User: An arginine on a loop stands out beside the largely nonpolar helical patch at this site on a universal stress protein from Pandoraea. How does a 91-residue minibinder meet that surface?

Target: MYRNILVAFDASPPSETALTHAARLAKALGASLRVAYVEVDPALYFPLMAAVLPSVADMQNALNAETMAVREAALDILAREGVAADFATLPLMDSHMHIADRVLTEARRVDADLVVTGSHGHRGLARVALGSEANRMLQHADRPVLIVKLPRP

Starting binder: PSLDELLNMAEHFADFAKIMLRYKYGKGVPLSDIFVQEGDAMIVRLHIPRKVVSKEDLEWIEKHKNENPHIDYEVSEDYVTQIFRFDENVQ

Here is the predicted structure of the unmutated complex.
Amino acid sequence: MYRNILVAFDASPPSETALTHAARLAKALGASLRVAYVEVDPALYFPLMAAVLPSVADMQNALNAETMAVREAALDILAREGVAADFATLPLMDSHMHIADRVLTEARRVDADLVVTGSHGHRGLARVALGSEANRMLQHADRPVLIVKLPRP
Amino acid sequence: PSLDELLNMAEHFADFAKIMLRYKYGKGVPLSDIFVQEGDAMIVRLHIPRKVVSKEDLEWIEKHKNENPHIDYEVSEDYVTQIFRFDENVQ
């Protein structure tokens, strides 16, 4: 059925649940699994970023540390599930691009036949059934999408 | 750019700004943000606890406030608030 699964991951709780489900599905199907983290390029916002942290070296160090933390979170989940996967850091191509657009572009590039995502990212509100990126993915996807919600407490 | 595009830019910027601030001030620092629409612009108000902001940072703010029309600062007893304006002229 599915042979090549791409999961969008940002280390938020919904994305961790999504990766867990994607890993279990990949294992059950003998499918390949790719984990994708979409990363903001500081050059897209450079004048505003300098107001947050004026040292360019520190901006790059902060970004690198976050990417490493996201990668480690993914590796922890993959180890617990006993599944190997490729990890990809994906830059946004311009400041107007949505995270969902970048994920779908990657899915087309690597010929993923299933895209997995959490219902929300880091900004998720409990009252909102579907975050803006997941909703956009459903509207624009040309392949099956699996949206994973957090289990009830 | 449309208001939806400005909101998308503002949200991505705010998320990255929090990454940078957690790097600077520590992973556990309680950061918050508020998004405000002003006409055709999106405003991000990013709150940093006053107690973690160094004297050097406050001096930097005083020297550099007013250098960019898209950036402003507010200092109170409880917070330093960084304010970012996203409109048709931000880039």

Advisor: All structures and outcomes here are computed, and none has been confirmed by experiment. The binder's first helix lays F13, A17, M20 and L21 against the target's Y45, L48, M49, V52 and L53, with binder strands covering the patch too. The arginine, target R123, forms salt bridges with binder D15 and D33. Each trial edits the incumbent, meaning the best design so far.

User: Binder A14, in the first helix, only grazes target R123. Tighter or looser binding after A to Q at position 14?

Advisor: Looser, by prediction, so alanine stays. The glutamine finds no steady partner, and binder M20 and F84 lose contact with target M49 and L48, respectively. The longer side chain may disturb how the helix sits.

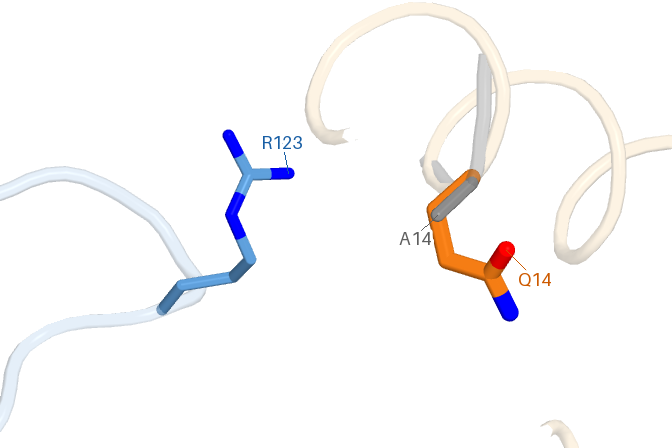
A to Q at position 14 near target R123, with the old side chain gray, the new one orange and target residues blue. These views use one predicted model apiece and draw its polar contacts as dashes; a bond that most other predictions lack is treated as absent in the text.

User: Binder Q82, on the fourth strand, hydrogen-bonds to the backbone of target A51. Is it true, as my colleague thinks, that Q to K at position 82 weakens binding?

Advisor: No, it is predicted to bind more strongly, and it becomes the incumbent. Lysine keeps that bond, while binder H12 gains one to target E133. Any benefit may be indirect, since the local contact is unchanged.

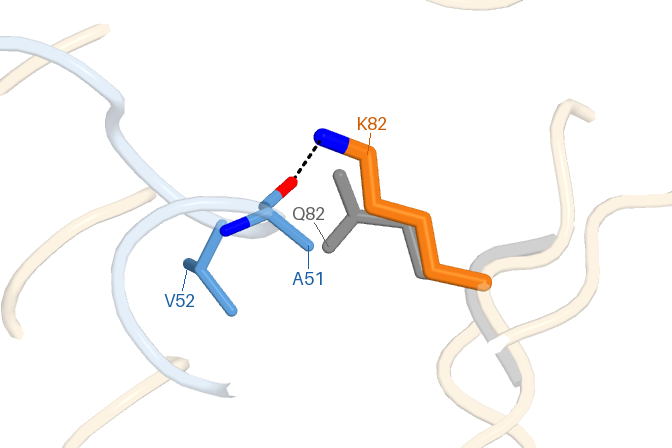
Q to K at position 82, with target A51 and V52.

User: Binder H64, in the second helix, has no steady target contact. Which way does binding move with H to K at position 64?

Advisor: Neither way appreciably, as modelled, so the incumbent stands. Lysine also makes no lasting contact, which probably explains the indifference.

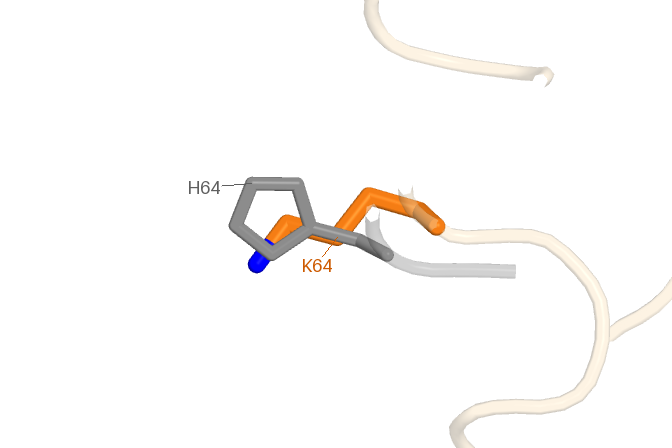
H to K at position 64, with no target residue close enough to draw.

User: Binder F13, in the first helix, nestles among target Y45, L48, M49 and V52. How does F to Y at position 13 affect the favorability of binding?

Advisor: It drops sharply in the prediction, and the edit is discarded. Tyrosine hydrogen-bonds to the backbone of target L48 and still touches L48 and M49, but leaves Y45 and V52. Accommodating a hydroxyl in this nonpolar spot seems to cost more than the bond repays.

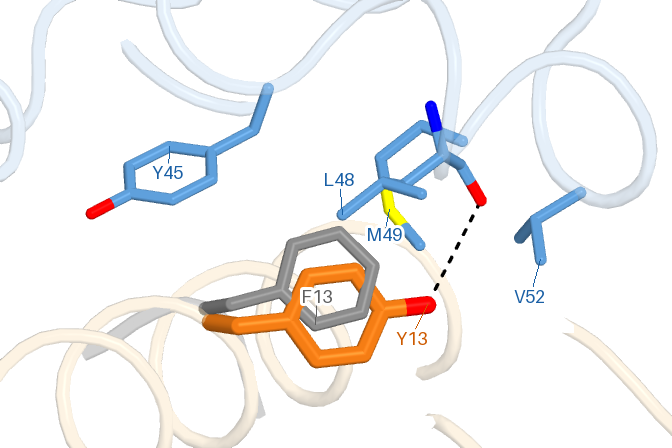
F to Y at position 13, among target Y45, L48, M49 and V52.

User: The next trial combines F to I at position 35, H to K at position 64 and K to Q at position 82. Binder F35, on the first strand, rests against target R123, binder H64 has no steady partner, and binder K82 bonds to target A51. Enhancing, neutral or detrimental?

Advisor: Enhancing for predicted affinity, and all three edits carry forward. Binder I35 still meets target R123, while binder K64 now touches target A51 and binder Q82 keeps the backbone bond. Binder E11 also gains a hydrogen bond to target S132. The interface may settle more snugly, but no single edit can take the credit.

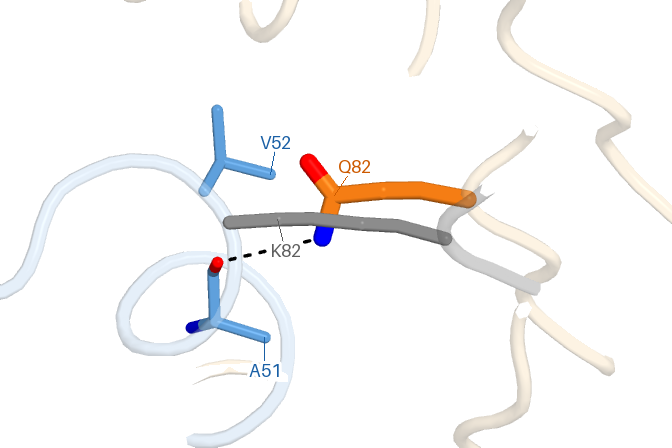
K to Q at position 82, with target A51 and V52.

User: Binder H12, in the first helix, hydrogen-bonds to target Y45 and E133 and lies against Y45 and I99. Your verdict on H to W at position 12: tighter, looser or the same?

Advisor: Looser, as computed, so histidine remains. Tryptophan touches target Y45, F46 and I99 but makes neither hydrogen bond, and binder F13 loses target Y45. The extra bulk probably cannot make up for those losses.

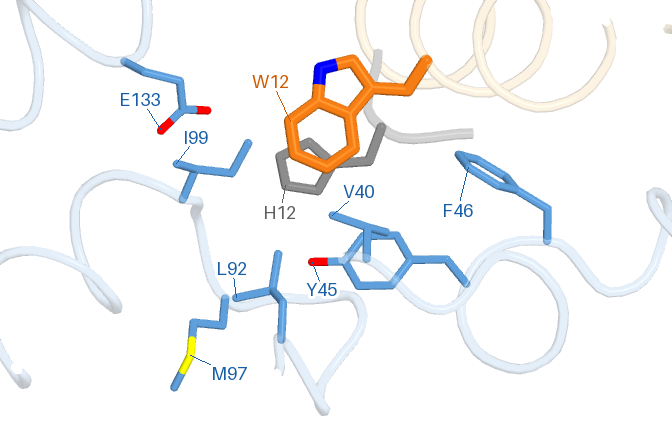
H to W at position 12, with target Y45, F46, I99 and E133.

User: Binder N68, in a loop, just brushes target P47 and L48. Tighter or looser after N to I at position 68?

Advisor: Much looser in the prediction, and the incumbent holds. Isoleucine settles against target P47, but the bond from binder E11 to target S132 disappears. The contacts hardly explain so large a loss; perhaps asparagine supports a loop shape that a branched residue resists.

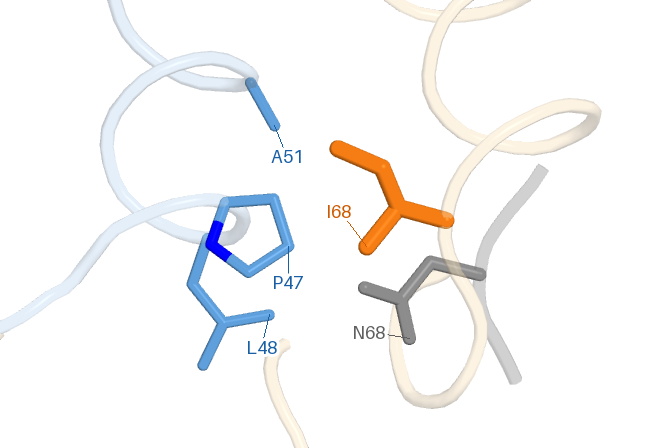
N to I at position 68, near target P47, L48 and A51.

User: Binder L21, in the first helix, leans on target V52. My colleague expects poorer binding from L to Q at position 21. Is that so?

Advisor: Yes, predicted binding is far poorer, so leucine is kept. The variant cannot be placed reliably on the target, leaving its contacts unknown. A polar amide plausibly suits the nonpolar valine badly.

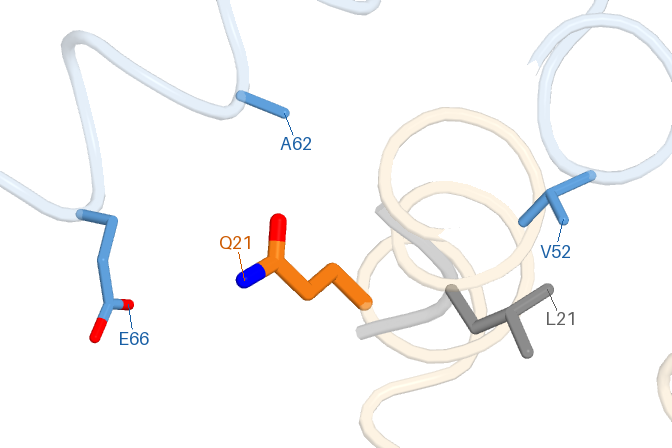
L to Q at position 21, laid onto the earlier design's pose, with target V52, A62 and E66.

User: Binder Q82 again bonds to the backbone of target A51. In which direction does Q to N at position 82 shift binding?

Advisor: No clear shift is predicted, and glutamine stays. The shorter asparagine loses steady contact with the target, and binder I35 parts from target R123. That backbone bond appears dispensable.

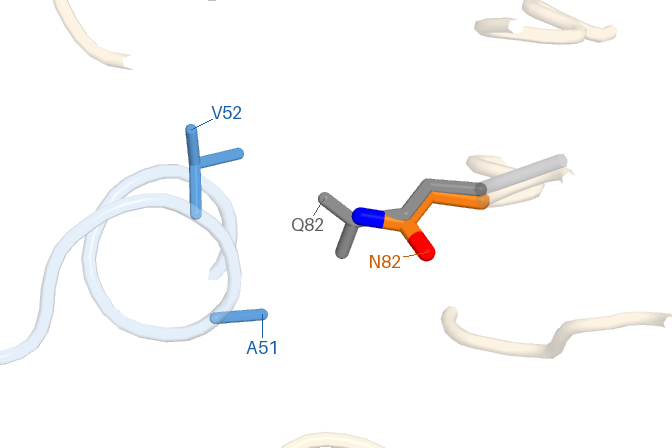
Q to N at position 82, with target A51 and V52.

User: Now take P to Y at position 1, F to Y at position 13 and K to T at position 64. The binder's terminal P1 skims target H96, its F13 contacts target Y45, L48 and M49, and its K64 touches target A51. What happens to the favorability of binding?

Advisor: It falls steeply, as modelled, and none of the edits is kept. Binder Y1 rests on target H96 and binder T64 on target A51, while binder Y13 retains only target M49. Tyrosine at 13 is the likely culprit, given its cost alone, though the others may contribute.

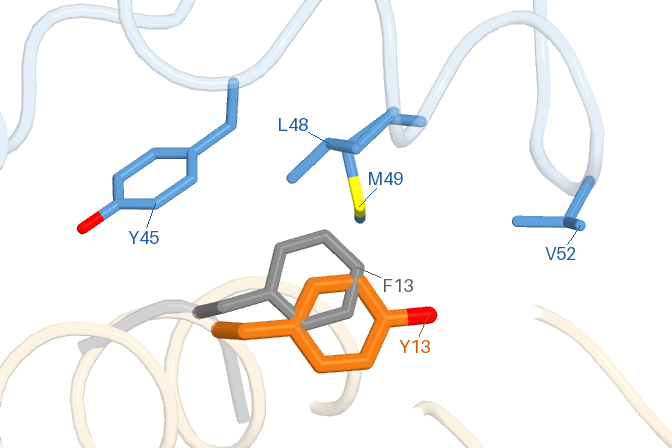
F to Y at position 13, with target Y45, L48, M49 and V52.

User: Binder I35 lies against target R123. How would you classify I to S at position 35: enhancing, neutral or detrimental?

Advisor: Detrimental to computed affinity, so isoleucine remains. Serine makes no steady target contact. That contact also vanishes harmlessly with asparagine at binder position 82, so the cost may partly reflect serine's weaker support for the strand.

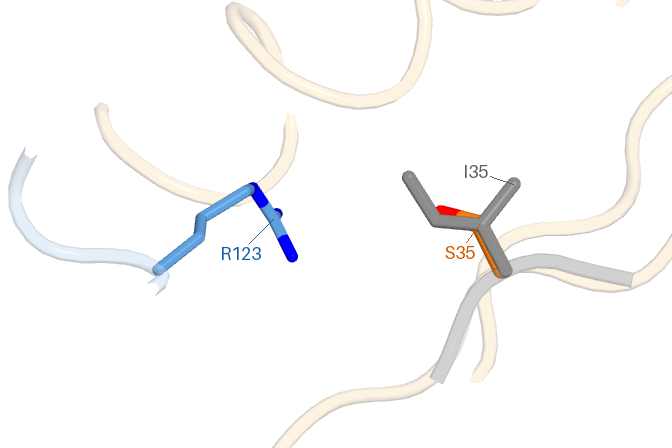
I to S at position 35, beside target R123.

User: Binder F16, in the first helix, touches target V40, P42, M49 and L63. What is the verdict on F to L at position 16?

Advisor: Tighter, by prediction, making this the incumbent. Leucine keeps target V40, P42 and M49 and gives up L63. No added contact explains the gain, but a smaller, more flexible nonpolar side chain may fit with less strain.

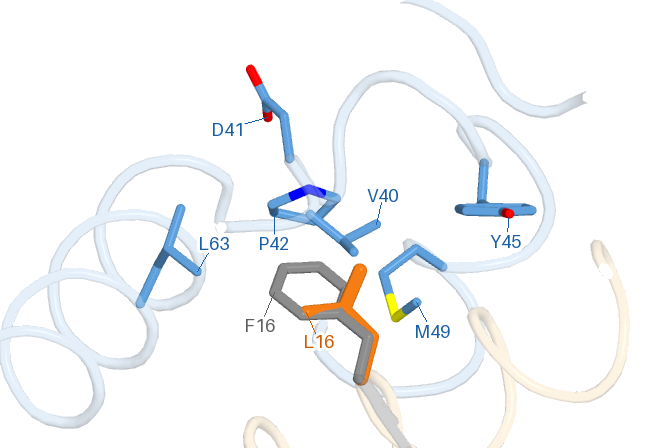
F to L at position 16, among target V40, P42, M49 and L63.

User: Consider H to Q at position 12, H to N at position 70 and Q to R at position 82. Binder H12 now rests on target Y45 and I99, the binder's loop residue H70 grazes target L48, and binder Q82 bonds to target A51. Tighter or looser?

Advisor: Neither, really, in the prediction, so the incumbent is unchanged. Binder Q12 touches target V40 and Y45 and hydrogen-bonds to Y45 and the M97 backbone. Binder N70 and R82 repeat their predecessors' contacts, while binder M9 and M20 each lose some packing. Gains and losses may cancel.

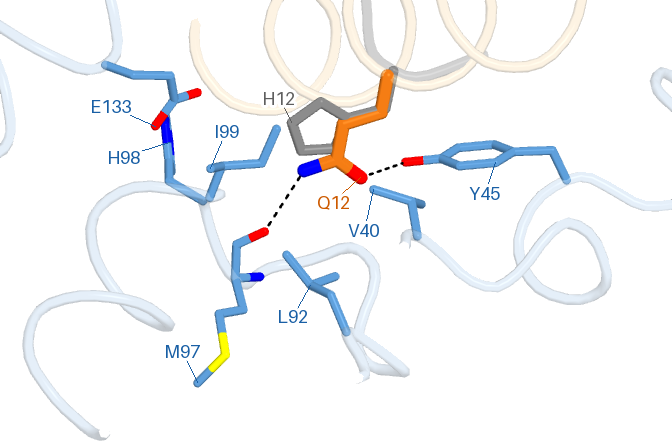
H to Q at position 12, with target V40, Y45, M97 and I99.

User: Binder F84, on the fourth strand, covers target L48, A51 and V52. Does F to M at position 84 weaken binding, as my colleague suspects?

Advisor: Yes, weaker binding is predicted, and phenylalanine stays. Methionine holds no steady contact, although binder W60 picks up target A50 and A51. A broad, rigid ring probably spans this patch better than a flexible chain.

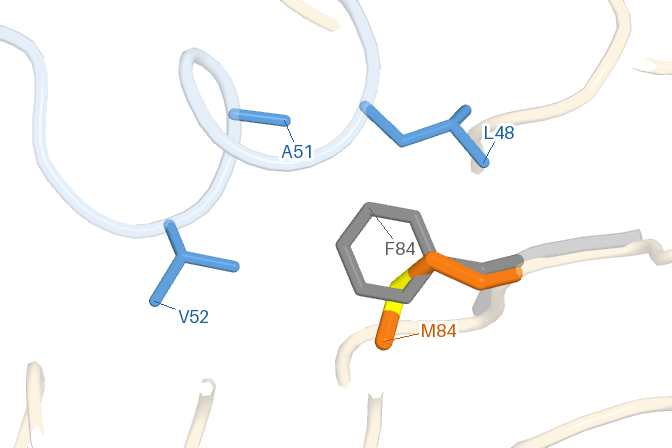
F to M at position 84, with target L48, A51 and V52.

User: On the same strand, binder F86 meets target Y45 and L48. Does binding move up or down with F to I at position 86?

Advisor: Down: modelled binding deteriorates, and the edit is dropped. Isoleucine loses target Y45 and scarcely reaches L48. Being nonpolar seems insufficient here without the ring's reach.

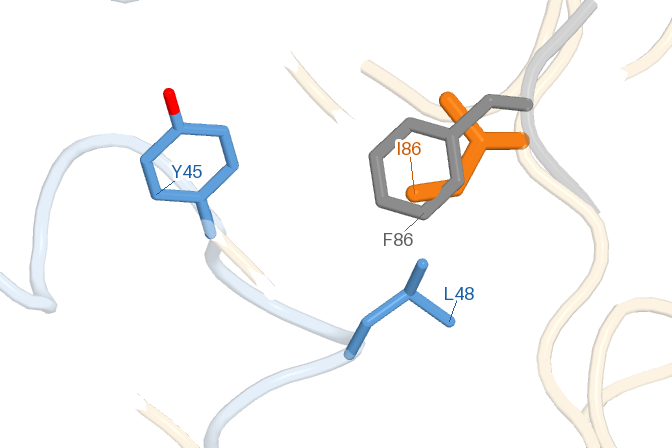
F to I at position 86, with target Y45 and L48.

User: Binder F13 still contacts target Y45, L48 and M49. Does F to V at position 13 make binding more or less favorable?

Advisor: Less favorable, as computed, so the incumbent stands. Valine touches only target Y45, and binder N8 loses its hydrogen bond to target H98. Valine probably underfills a space that suits phenylalanine but poorly accommodates tyrosine's hydroxyl.

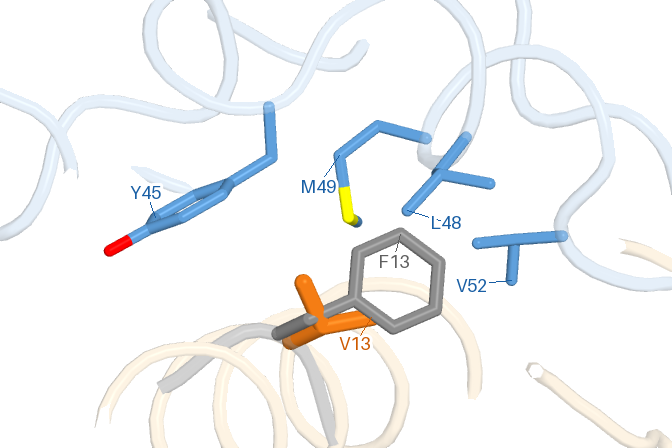
F to V at position 13, among target Y45, L48, M49 and V52.

User: Binder I19, in the first helix, sits against target A62 and E66. Is I to K at position 19 enhancing, neutral or detrimental?

Advisor: Neutral for predicted affinity, and isoleucine is retained. Lysine loses target A62 and touches E66 without forming a salt bridge. This position may be exposed enough to tolerate a charge without profiting from it.

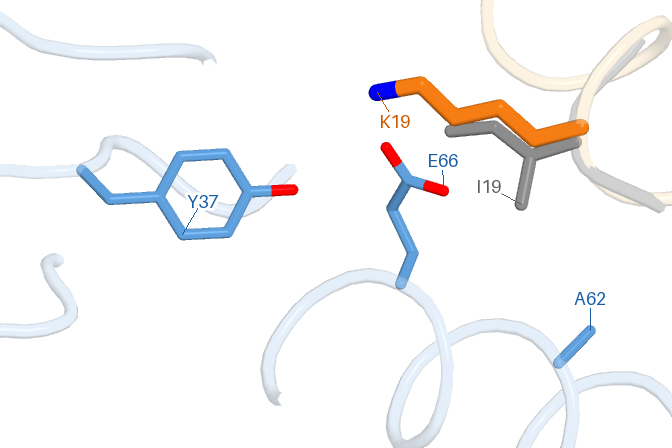
I to K at position 19, with target Y37, A62 and E66.

User: Which design is best overall?

Advisor: The incumbent, which is predicted to bind far better than the start. It carries F to L at position 16, F to I at position 35 and H to K at position 64.

Final binder: PSLDELLNMAEHFADLAKIMLRYKYGKGVPLSDIIVQEGDAMIVRLHIPRKVVSKEDLEWIEKKKNENPHIDYEVSEDYVTQIFRFDENVQ

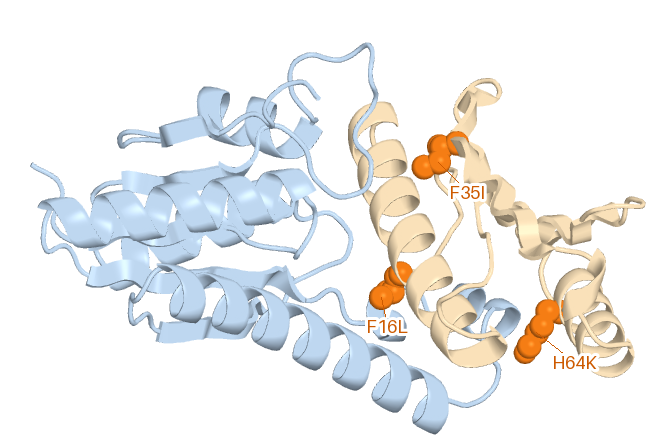
The whole final complex, with the target pale blue, the binder pale orange and side chains that differ from the start as orange spheres.

User: What does this target want from a binder?

Advisor: The predictions favor closely fitted nonpolar cover over target Y45, L48, M49, A51 and V52. On the binder, that means phenylalanine at 13, 84 and 86 and leucine at 21, with leucine preferred to phenylalanine at 16, beside target V40 and P42. Near target R123, they favor isoleucine over serine at binder position 35. The salt bridges from binder D15 and D33 persist, as do the hydrogen bonds from binder N8 to the target loop around H98, though no trial edits those positions.

Binder positions 19, 64 and 82 look more tolerant. The predictions argue against tyrosine or valine at 13, glutamine at 14 or 21, tryptophan at 12, isoleucine in place of the loop asparagine at 68, and losing the rings at 84 and 86. Throughout, they favor preserving the nonpolar fit over adding a hydrogen bond or extra bulk at its expense.